Redesigning a nanobody against plant autophagy-related protein 8B

The binder covers a surface of autophagy-related protein 8B, from land plants, where strands, helices and loops meet. Hydrophobic and aromatic side chains lie there among many lysines and arginines. The binder is a 116-residue nanobody, numbered sequentially along its chain rather than by an antibody scheme.

Target sequence: MAKSSFKLDHTLERRQAEANRIREKYSDRIPVIVEKAERSDIPDIDKKKYLVPADLTVGQFVYVVRKRIKLSPEKAIFIFVKNTLPPTAALMSAIYEENKDEDGFLYMTYSGENTFGLL

Starting binder: QVQLQESGGGLVQAGGSLRLSCVASGRTFSDYDDVWFRQAPGKERKFVAAIIGSITIYAESVKGRFTISRDNAKNTVHLQMNSLKPEDTAVYYCHSFNQDSEEEYWGKGTQVTVSS

Folding the sequences together gives this model.
Amino acid sequence: MAKSSFKLDHTLERRQAEANRIREKYSDRIPVIVEKAERSDIPDIDKKKYLVPADLTVGQFVYVVRKRIKLSPEKAIFIFVKNTLPPTAALMSAIYEENKDEDGFLYMTYSGENTFGLL
Amino acid sequence: QVQLQESGGGLVQAGGSLRLSCVASGRTFSDYDDVWFRQAPGKERKFVAAIIGSITIYAESVKGRFTISRDNAKNTVHLQMNSLKPEDTAVYYCHSFNQDSEEEYWGKGTQVTVSS
Repeated sequence: MAKSSFKLDHTLERRQAEANRIREKYSDRIPVIVEKAERSDIPDIDKKKYLVPADLTVGQFVYVVRKRIKLSPEKAIFIFVKNTLPPTAALMSAIYEENKDEDGFLYMTYSGENTFGLL
Repeated sequence: QVQLQESGGGLVQAGGSLRLSCVASGRTFSDYDDVWFRQAPGKERKFVAAIIGSITIYAESVKGRFTISRDNAKNTVHLQMNSLKPEDTAVYYCHSFNQDSEEEYWGKGTQVTVSS
């Protein structure tokens, strides 16, 4: 239902140009947009755009997001790509190639609940 | 201006250890990803280890043998390399990247040579 606030704040042309710039300049990194699920009470993230080393696993990046939002160790976090939980052992580069948006960014949504969109 | 300077490279026999240091000047460490890369002659530069925030990450080929650490008081990143193998022979580069400013910096590299 709700669209990405990054997509609302930036035209497709500008998003494409930015993703191309990142990919050309930082060849060992992938451009990722991380946003909170609309109805989750998990803490907000302080920035959305991350240039993520291609060699990270999904699980390692989830841990980076946990630290960025200062989530208590006992609290759960789930990170979705196209409403599906990616395998934690997958490389971020593999997820990127399979799921990148038409603008060249990988969009990820985090939530405190494993039932994305159920409310 | 941020500058990175590596040291601690050299010649070592297989099974030996080296400790690399990367001294950063002109910045605070708190907002940077710090990465070690290596490049063997005629090969592409390859990821070795990183500190991203408080998280340490290792390439599979060095896991259990190498340890990355950071000394914020001295603006220094270390790579402790144990159980060295001839295939670890390369120029080792330190790299720093700020997610907010997107500034990146590279050191000039330090040679590590592991003899059999």

At the start, the binder's CDR2 loop lies against the target's helix bearing Q60, Y63 and V64. CDR3 reaches from the target's R21 and Y26 across the K49 to L51 strand, while CDR1 and the framework meet the target's R29, D28 and D55.

Nothing here was measured: structures and effects on binding are all computed predictions. Each trial makes replacements in the template, the best design so far, and is compared with it. Replaced residues always belong to the binder, and the residues they contact belong to the target.

Trial 1 makes D33E in CDR1 and G53D in CDR2. D33 forms a salt bridge with R29, and G53 has no lasting contact. How would you rate these replacements for binding?

Prediction: Strongly beneficial, most likely. E33 keeps the bridge to R29, and D53 forms one with R68. An added acid plausibly suits this basic surface, though the longer side chain at 33 may also help. Both replacements enter the template.

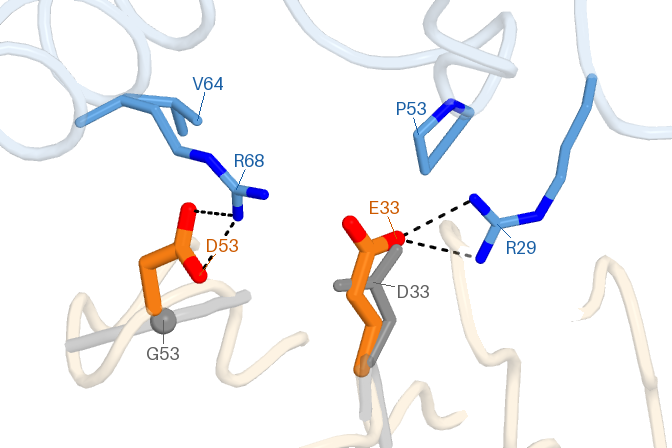
D33E and G53D near the target's R29 and R68, with old side chains in gray, new ones in orange and target residues in blue. Here and below, any dashes link polar atoms that lie close in one sampled model; the text counts only contacts that most of the models share.

Trial 2 makes F97L and E102T in CDR3. F97 rests against Y26, R29 and L51. E102 forms salt bridges with R21 and K49 and a backbone hydrogen bond to Y26, but lies near the like-charged E18. Does this variant bind more tightly than the template?

Prediction: No; binding is much weaker. The complex cannot be modelled reliably, so new contacts are unknown. Losing an aromatic ring and a bridging acid together may leave CDR3 poorly anchored. The template stands.

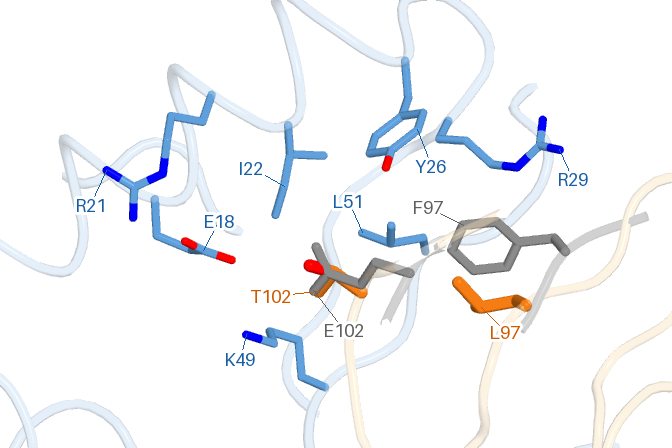
F97L and E102T with the target's R21, Y26, R29, K49 and L51.

Trial 3 makes I57V and Y58V in CDR2. I57 lies against L56 and Q60, and Y58 has a backbone hydrogen bond to Q60. If the template acquires both, which way does binding move?

Prediction: Probably nowhere; it stays about flat. V57 keeps the same partners, while V58 has no lasting contact. The binder's F47 loses its contacts with the target's L56 and D55 backbone, but the binder's I52 picks up L56, perhaps compensating. The template is retained.

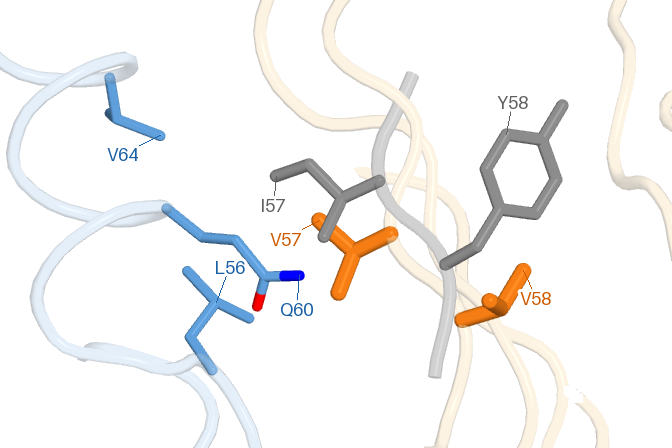
I57V and Y58V beside the target's L56, Q60 and V64.

Trial 4 makes I52W and I55V in CDR2. I52 touches P53 and V64, and I55 touches Y63, V64 and K67. Can you tell whether this variant binds more tightly or more loosely than the template?

Prediction: Much more loosely. W52 spreads over Y50, P53, L56, F61 and V64, while V55 keeps only Y63. Wider contact need not mean better fit: the bulky ring may strain the loop, or valine may be too short to cover the helix. Neither is kept.

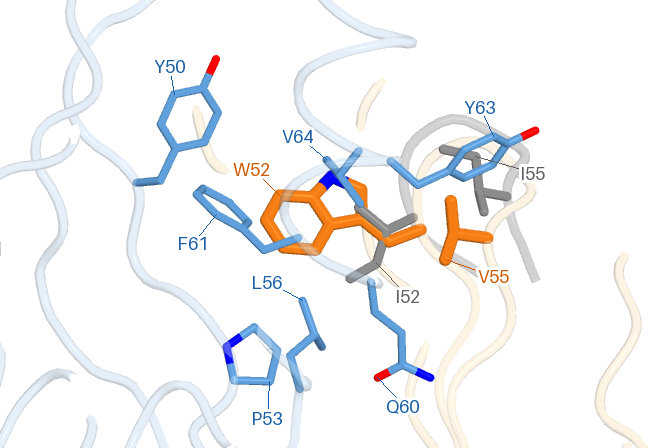
I52W and I55V among the target's Y50, P53, L56, F61, Y63 and V64.

Trial 5 makes F97M and D100E in CDR3. F97 lies against Y26, R29 and L51, while D100 now only grazes K47. How would you rate this pair?

Prediction: Very harmful, most likely. M97 keeps the same neighbours and E100 makes no lasting contact, so the contacts explain little. A flexible methionine may fill the site less well than a flat ring. The template is unchanged.

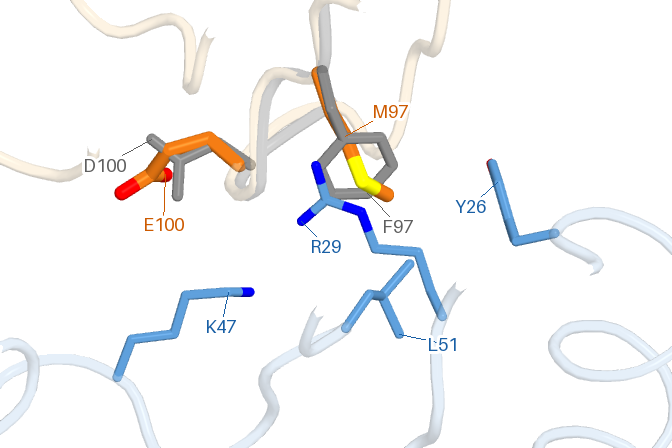
F97M and D100E near the target's Y26, R29, K47 and L51.

Trial 6 makes F97W and E102Y, replacing the ring against Y26, R29 and L51 and the acid that bridges R21 and K49. Is binding tighter than the template's?

Prediction: No; it is weaker. W97 keeps the ring's partners. Y102 lies against K47, K49 and L51 and makes hydrogen bonds, but cannot form the salt bridges. That loss, or crowding by tryptophan, may outweigh the gains, which include a bridge from the binder's D53 to the target's K67. Both are set aside.

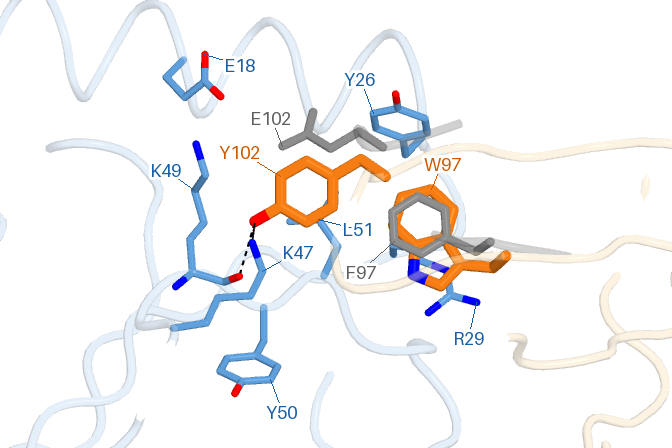
F97W and E102Y with the target's Y26, R29, K47, K49 and L51.

Trial 7 makes Y58S and F97S. Y58 has its backbone hydrogen bond to Q60, and F97 covers Y26, R29 and L51. Where would these replacements take binding?

Prediction: Sharply downward, most likely. No dependable pose emerges. Since position 58 accepts valine in trial 3, suspicion falls mainly on the small, polar serine at 97. The template stays.

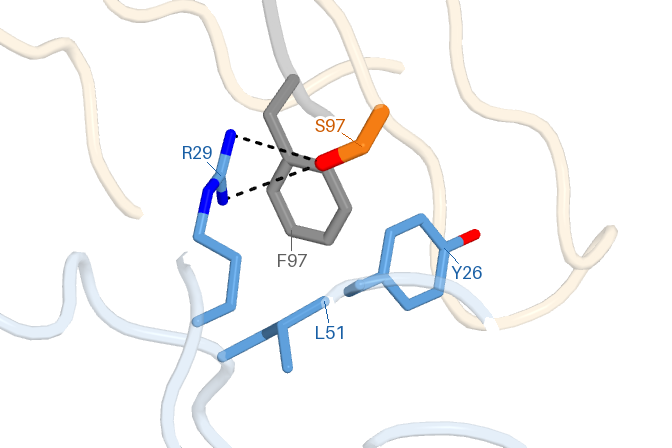
F97S beside the target's Y26, R29 and L51.

Trial 8 makes I52W and F97E. I52 contacts P53 and V64, while F97 sits against Y26, R29 and L51. Would you say this variant binds more tightly or more loosely?

Prediction: Far more loosely, with the binder's placement uncertain. Glutamate might seem a match for the target's R29, but probably suits Y26 and L51 poorly. Tryptophan at 52 could also be responsible. Neither carries forward.

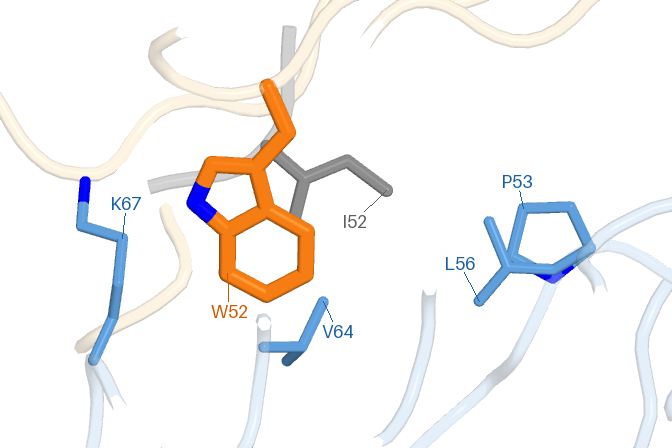
I52W near the target's P53, L56, V64 and K67.

Trial 9 makes I55L and D100E. I55 rests on Y63, V64 and K67, and D100 brushes K47. How do these rate as changes to binding?

Prediction: Beneficial, most likely. L55 keeps the same partners, perhaps with a better-fitting shape. E100 lies against K47 and reaches R68 for a salt bridge. D100E also appears in trial 5, which suggests that F97M is the main problem there. Both replacements join the template.

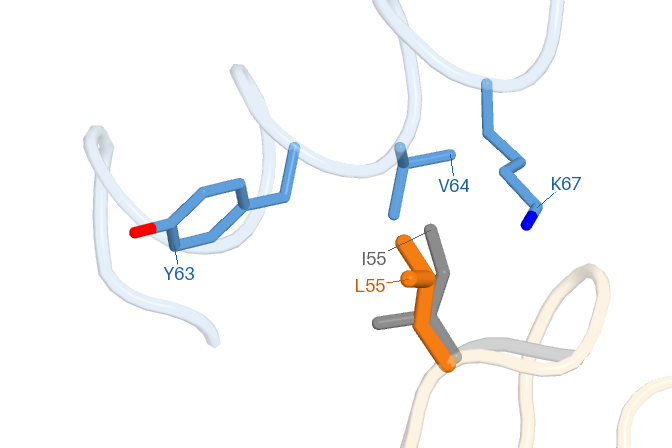
I55L against the target's Y63, V64 and K67.

Trial 10 makes E100Q and E102M. E100 touches K47 and bridges R68, while E102 bridges R21 and K49. Does the variant hold the target more tightly than the template does?

Prediction: No; binding weakens. Q100 still touches K47, and M102 settles against I22, Y26 and L51, but the salt bridges disappear. The binder's L55 also loses the target's K67. Hydrophobic contact apparently does not repay the lost charges. The template keeps both glutamates.

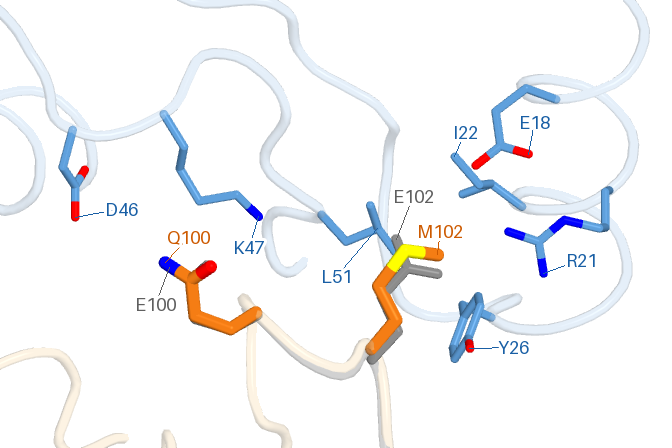
E100Q and E102M with the target's R21, I22, Y26, K47 and L51.

Trial 11 makes I57N in CDR2 and E104Y in CDR3. I57 contacts L56 and Q60, and E104 lies against Y26. Supposing the template takes both, which way does binding go?

Prediction: Steeply downward, most likely. N57 adds hydrogen bonds to Q60 and the D55 backbone, and Y104 still touches Y26. However, the binder's R45 loses its bridge to the target's D28, and the binder's F47 loses the target's L56. A polar group beside that leucine may be costly, as may removing another acid. Both are dropped.

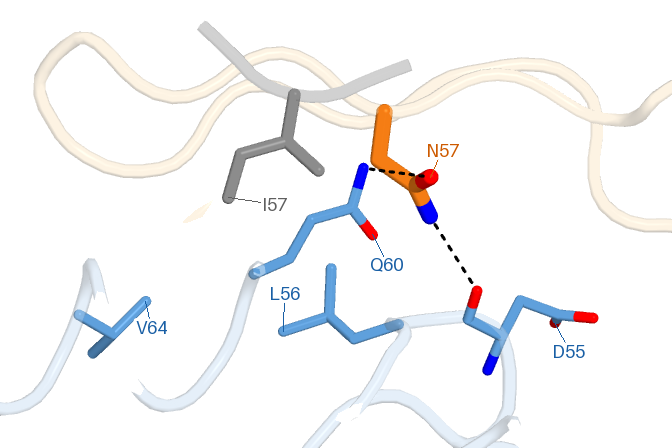
I57N near the target's D55, L56, Q60 and V64.

Trial 12 makes I57L and N98H. I57 sits against L56 and Q60, while N98, in CDR3, has no persistent contact. Can you say whether binding is tighter or looser than the template's?

Prediction: Tighter. L57 has the same partners and H98 also stays clear of the target, so the contacts do not explain the gain. Leucine may fit more snugly, or histidine may steady the loop. The template takes both.

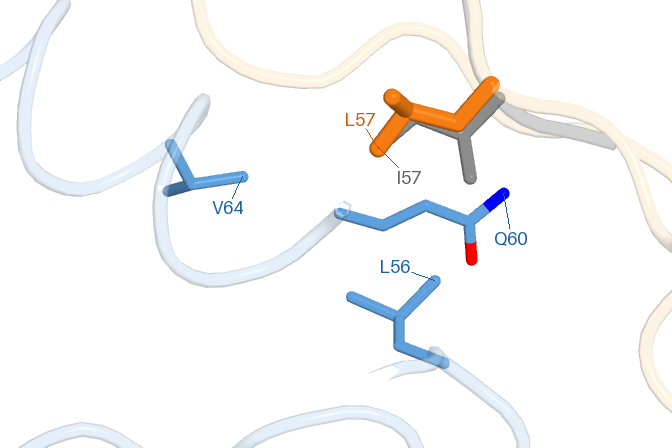
I57L beside the target's L56, Q60 and V64.

Trial 13 makes F97G and E102F, removing the ring that meets Y26, R29 and L51 and the acid paired with R21 and K49. What rating would you give these replacements?

Prediction: Severely harmful, most likely. G97 scarcely reaches R29 and L51, while F102 lodges among E18, I22, P31, K49, L51 and F105. The binder's E33 switches from the target's R29 to K47, suggesting a shifted pose. A ring at 102 seems no substitute for the original pair. The template holds.

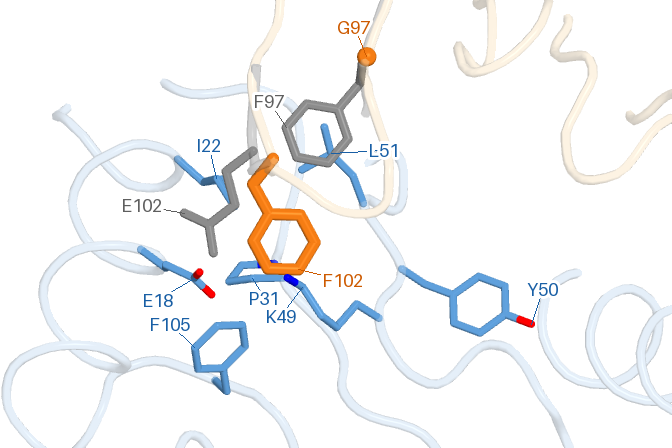
F97G and E102F near the target's I22, P31, K49, L51 and F105, with the old binder laid onto the new pose.

Trial 14 makes D53E and L55F in CDR2. D53 now rests against K67, and L55 covers Y63, V64 and K67. Does this variant bind more tightly than the template?

Prediction: No; it binds more weakly. E53 keeps K67 and adds a salt bridge with R68, but F55 loses V64. The rigid ring may follow the helix less closely than leucine does. Neither is adopted.

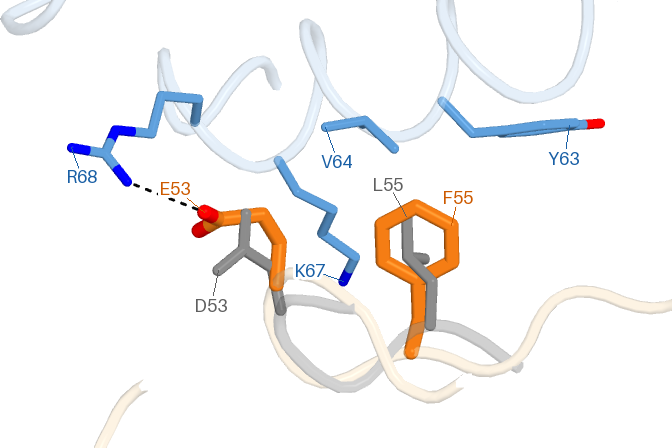
D53E and L55F along the target's Y63, V64, K67 and R68.

Trial 15 makes D53G and L57Q. D53 touches K67, and L57 touches L56 and Q60. In which direction would these move binding?

Prediction: Downward, most likely. G53 has no lasting contact. Q57 hydrogen-bonds to Q60 and the D55 backbone, while the binder's I52 trades the target's V64 for L56. As in trial 11, an amide at 57 and the loss of an acid come together, and either could be the cause. The template remains.

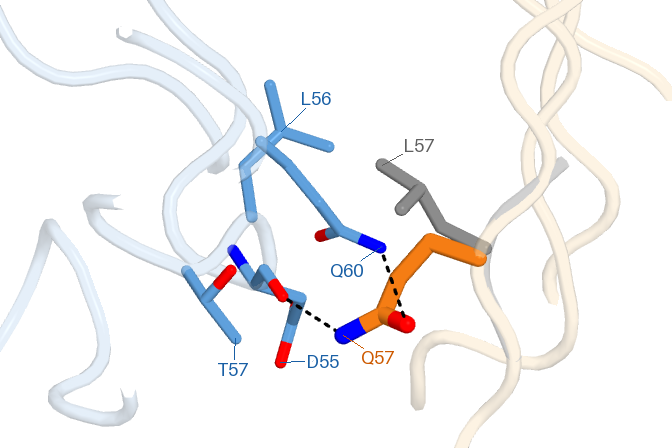
L57Q near the target's D55, L56 and Q60, with the old binder laid onto the new pose.

Trial 16 makes L57F and H95F. L57 lies on L56 and Q60, and H95 hydrogen-bonds to R29. Would you expect tighter or looser binding than the template's?

Prediction: Much looser. F57 extends to V64, but F95 only skims D28 and R29 and cannot make the hydrogen bond. The binder's R45 loses its bridge to the target's D28, and the binder's E104 moves close to that like charge. The added bulk may disturb this polar patch. Neither is retained.

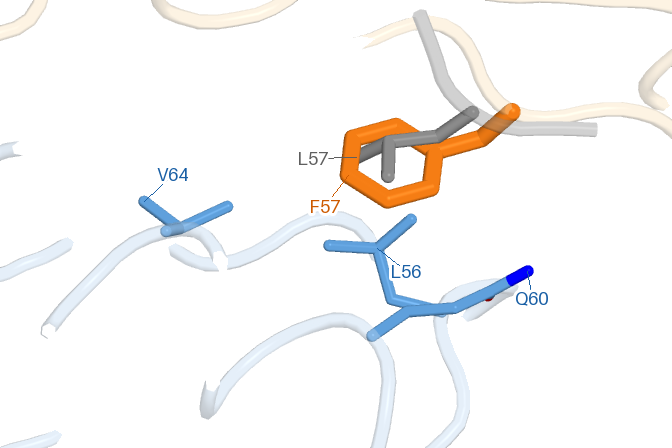
L57F against the target's L56, Q60 and V64.

The best design comes from trial 12 and carries D33E, G53D, I55L, I57L, N98H and D100E. It is predicted to bind far better than the starting nanobody, with a confidently modelled interface.

Final binder: QVQLQESGGGLVQAGGSLRLSCVASGRTFSDYEDVWFRQAPGKERKFVAAIIDSLTLYAESVKGRFTISRDNAKNTVHLQMNSLKPEDTAVYYCHSFHQESEEEYWGKGTQVTVSS

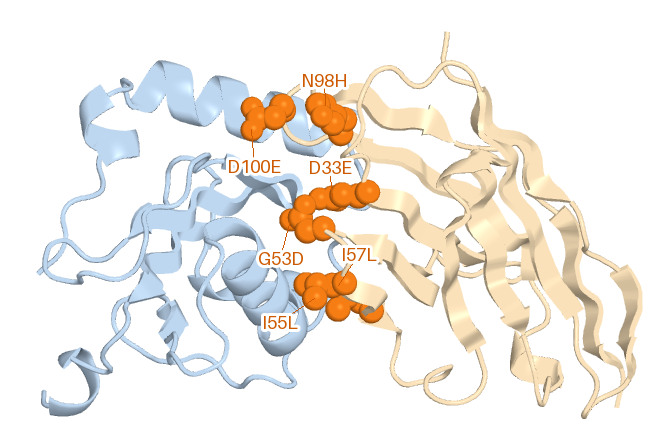
The whole final complex, with the target pale blue, the binder pale orange and side chains that differ from the start as orange spheres.

Because replacements come in pairs, lessons about single positions are inferences. The predictions favor phenylalanine at binder position 97, against the target's Y26, R29 and L51; every variant replacing it fares worse. They favor medium-sized aliphatic side chains in CDR2, namely I52, L55 and L57, over the target's L56, Q60, Y63 and V64.

Around these, they favor binder acids facing the target's basic residues: E33 at R29, E102 at R21 and K49, D53 by K67 and E100 by K47. The R68 bridges seen along the way are absent from the final model. The binder's H95 and R45 supply polar partners for the target's R29 and D28.

The predictions argue against large rings at binder positions 52, 55, 57 and 95, amides at 57, and neutral residues at 102, even where these bring new contacts.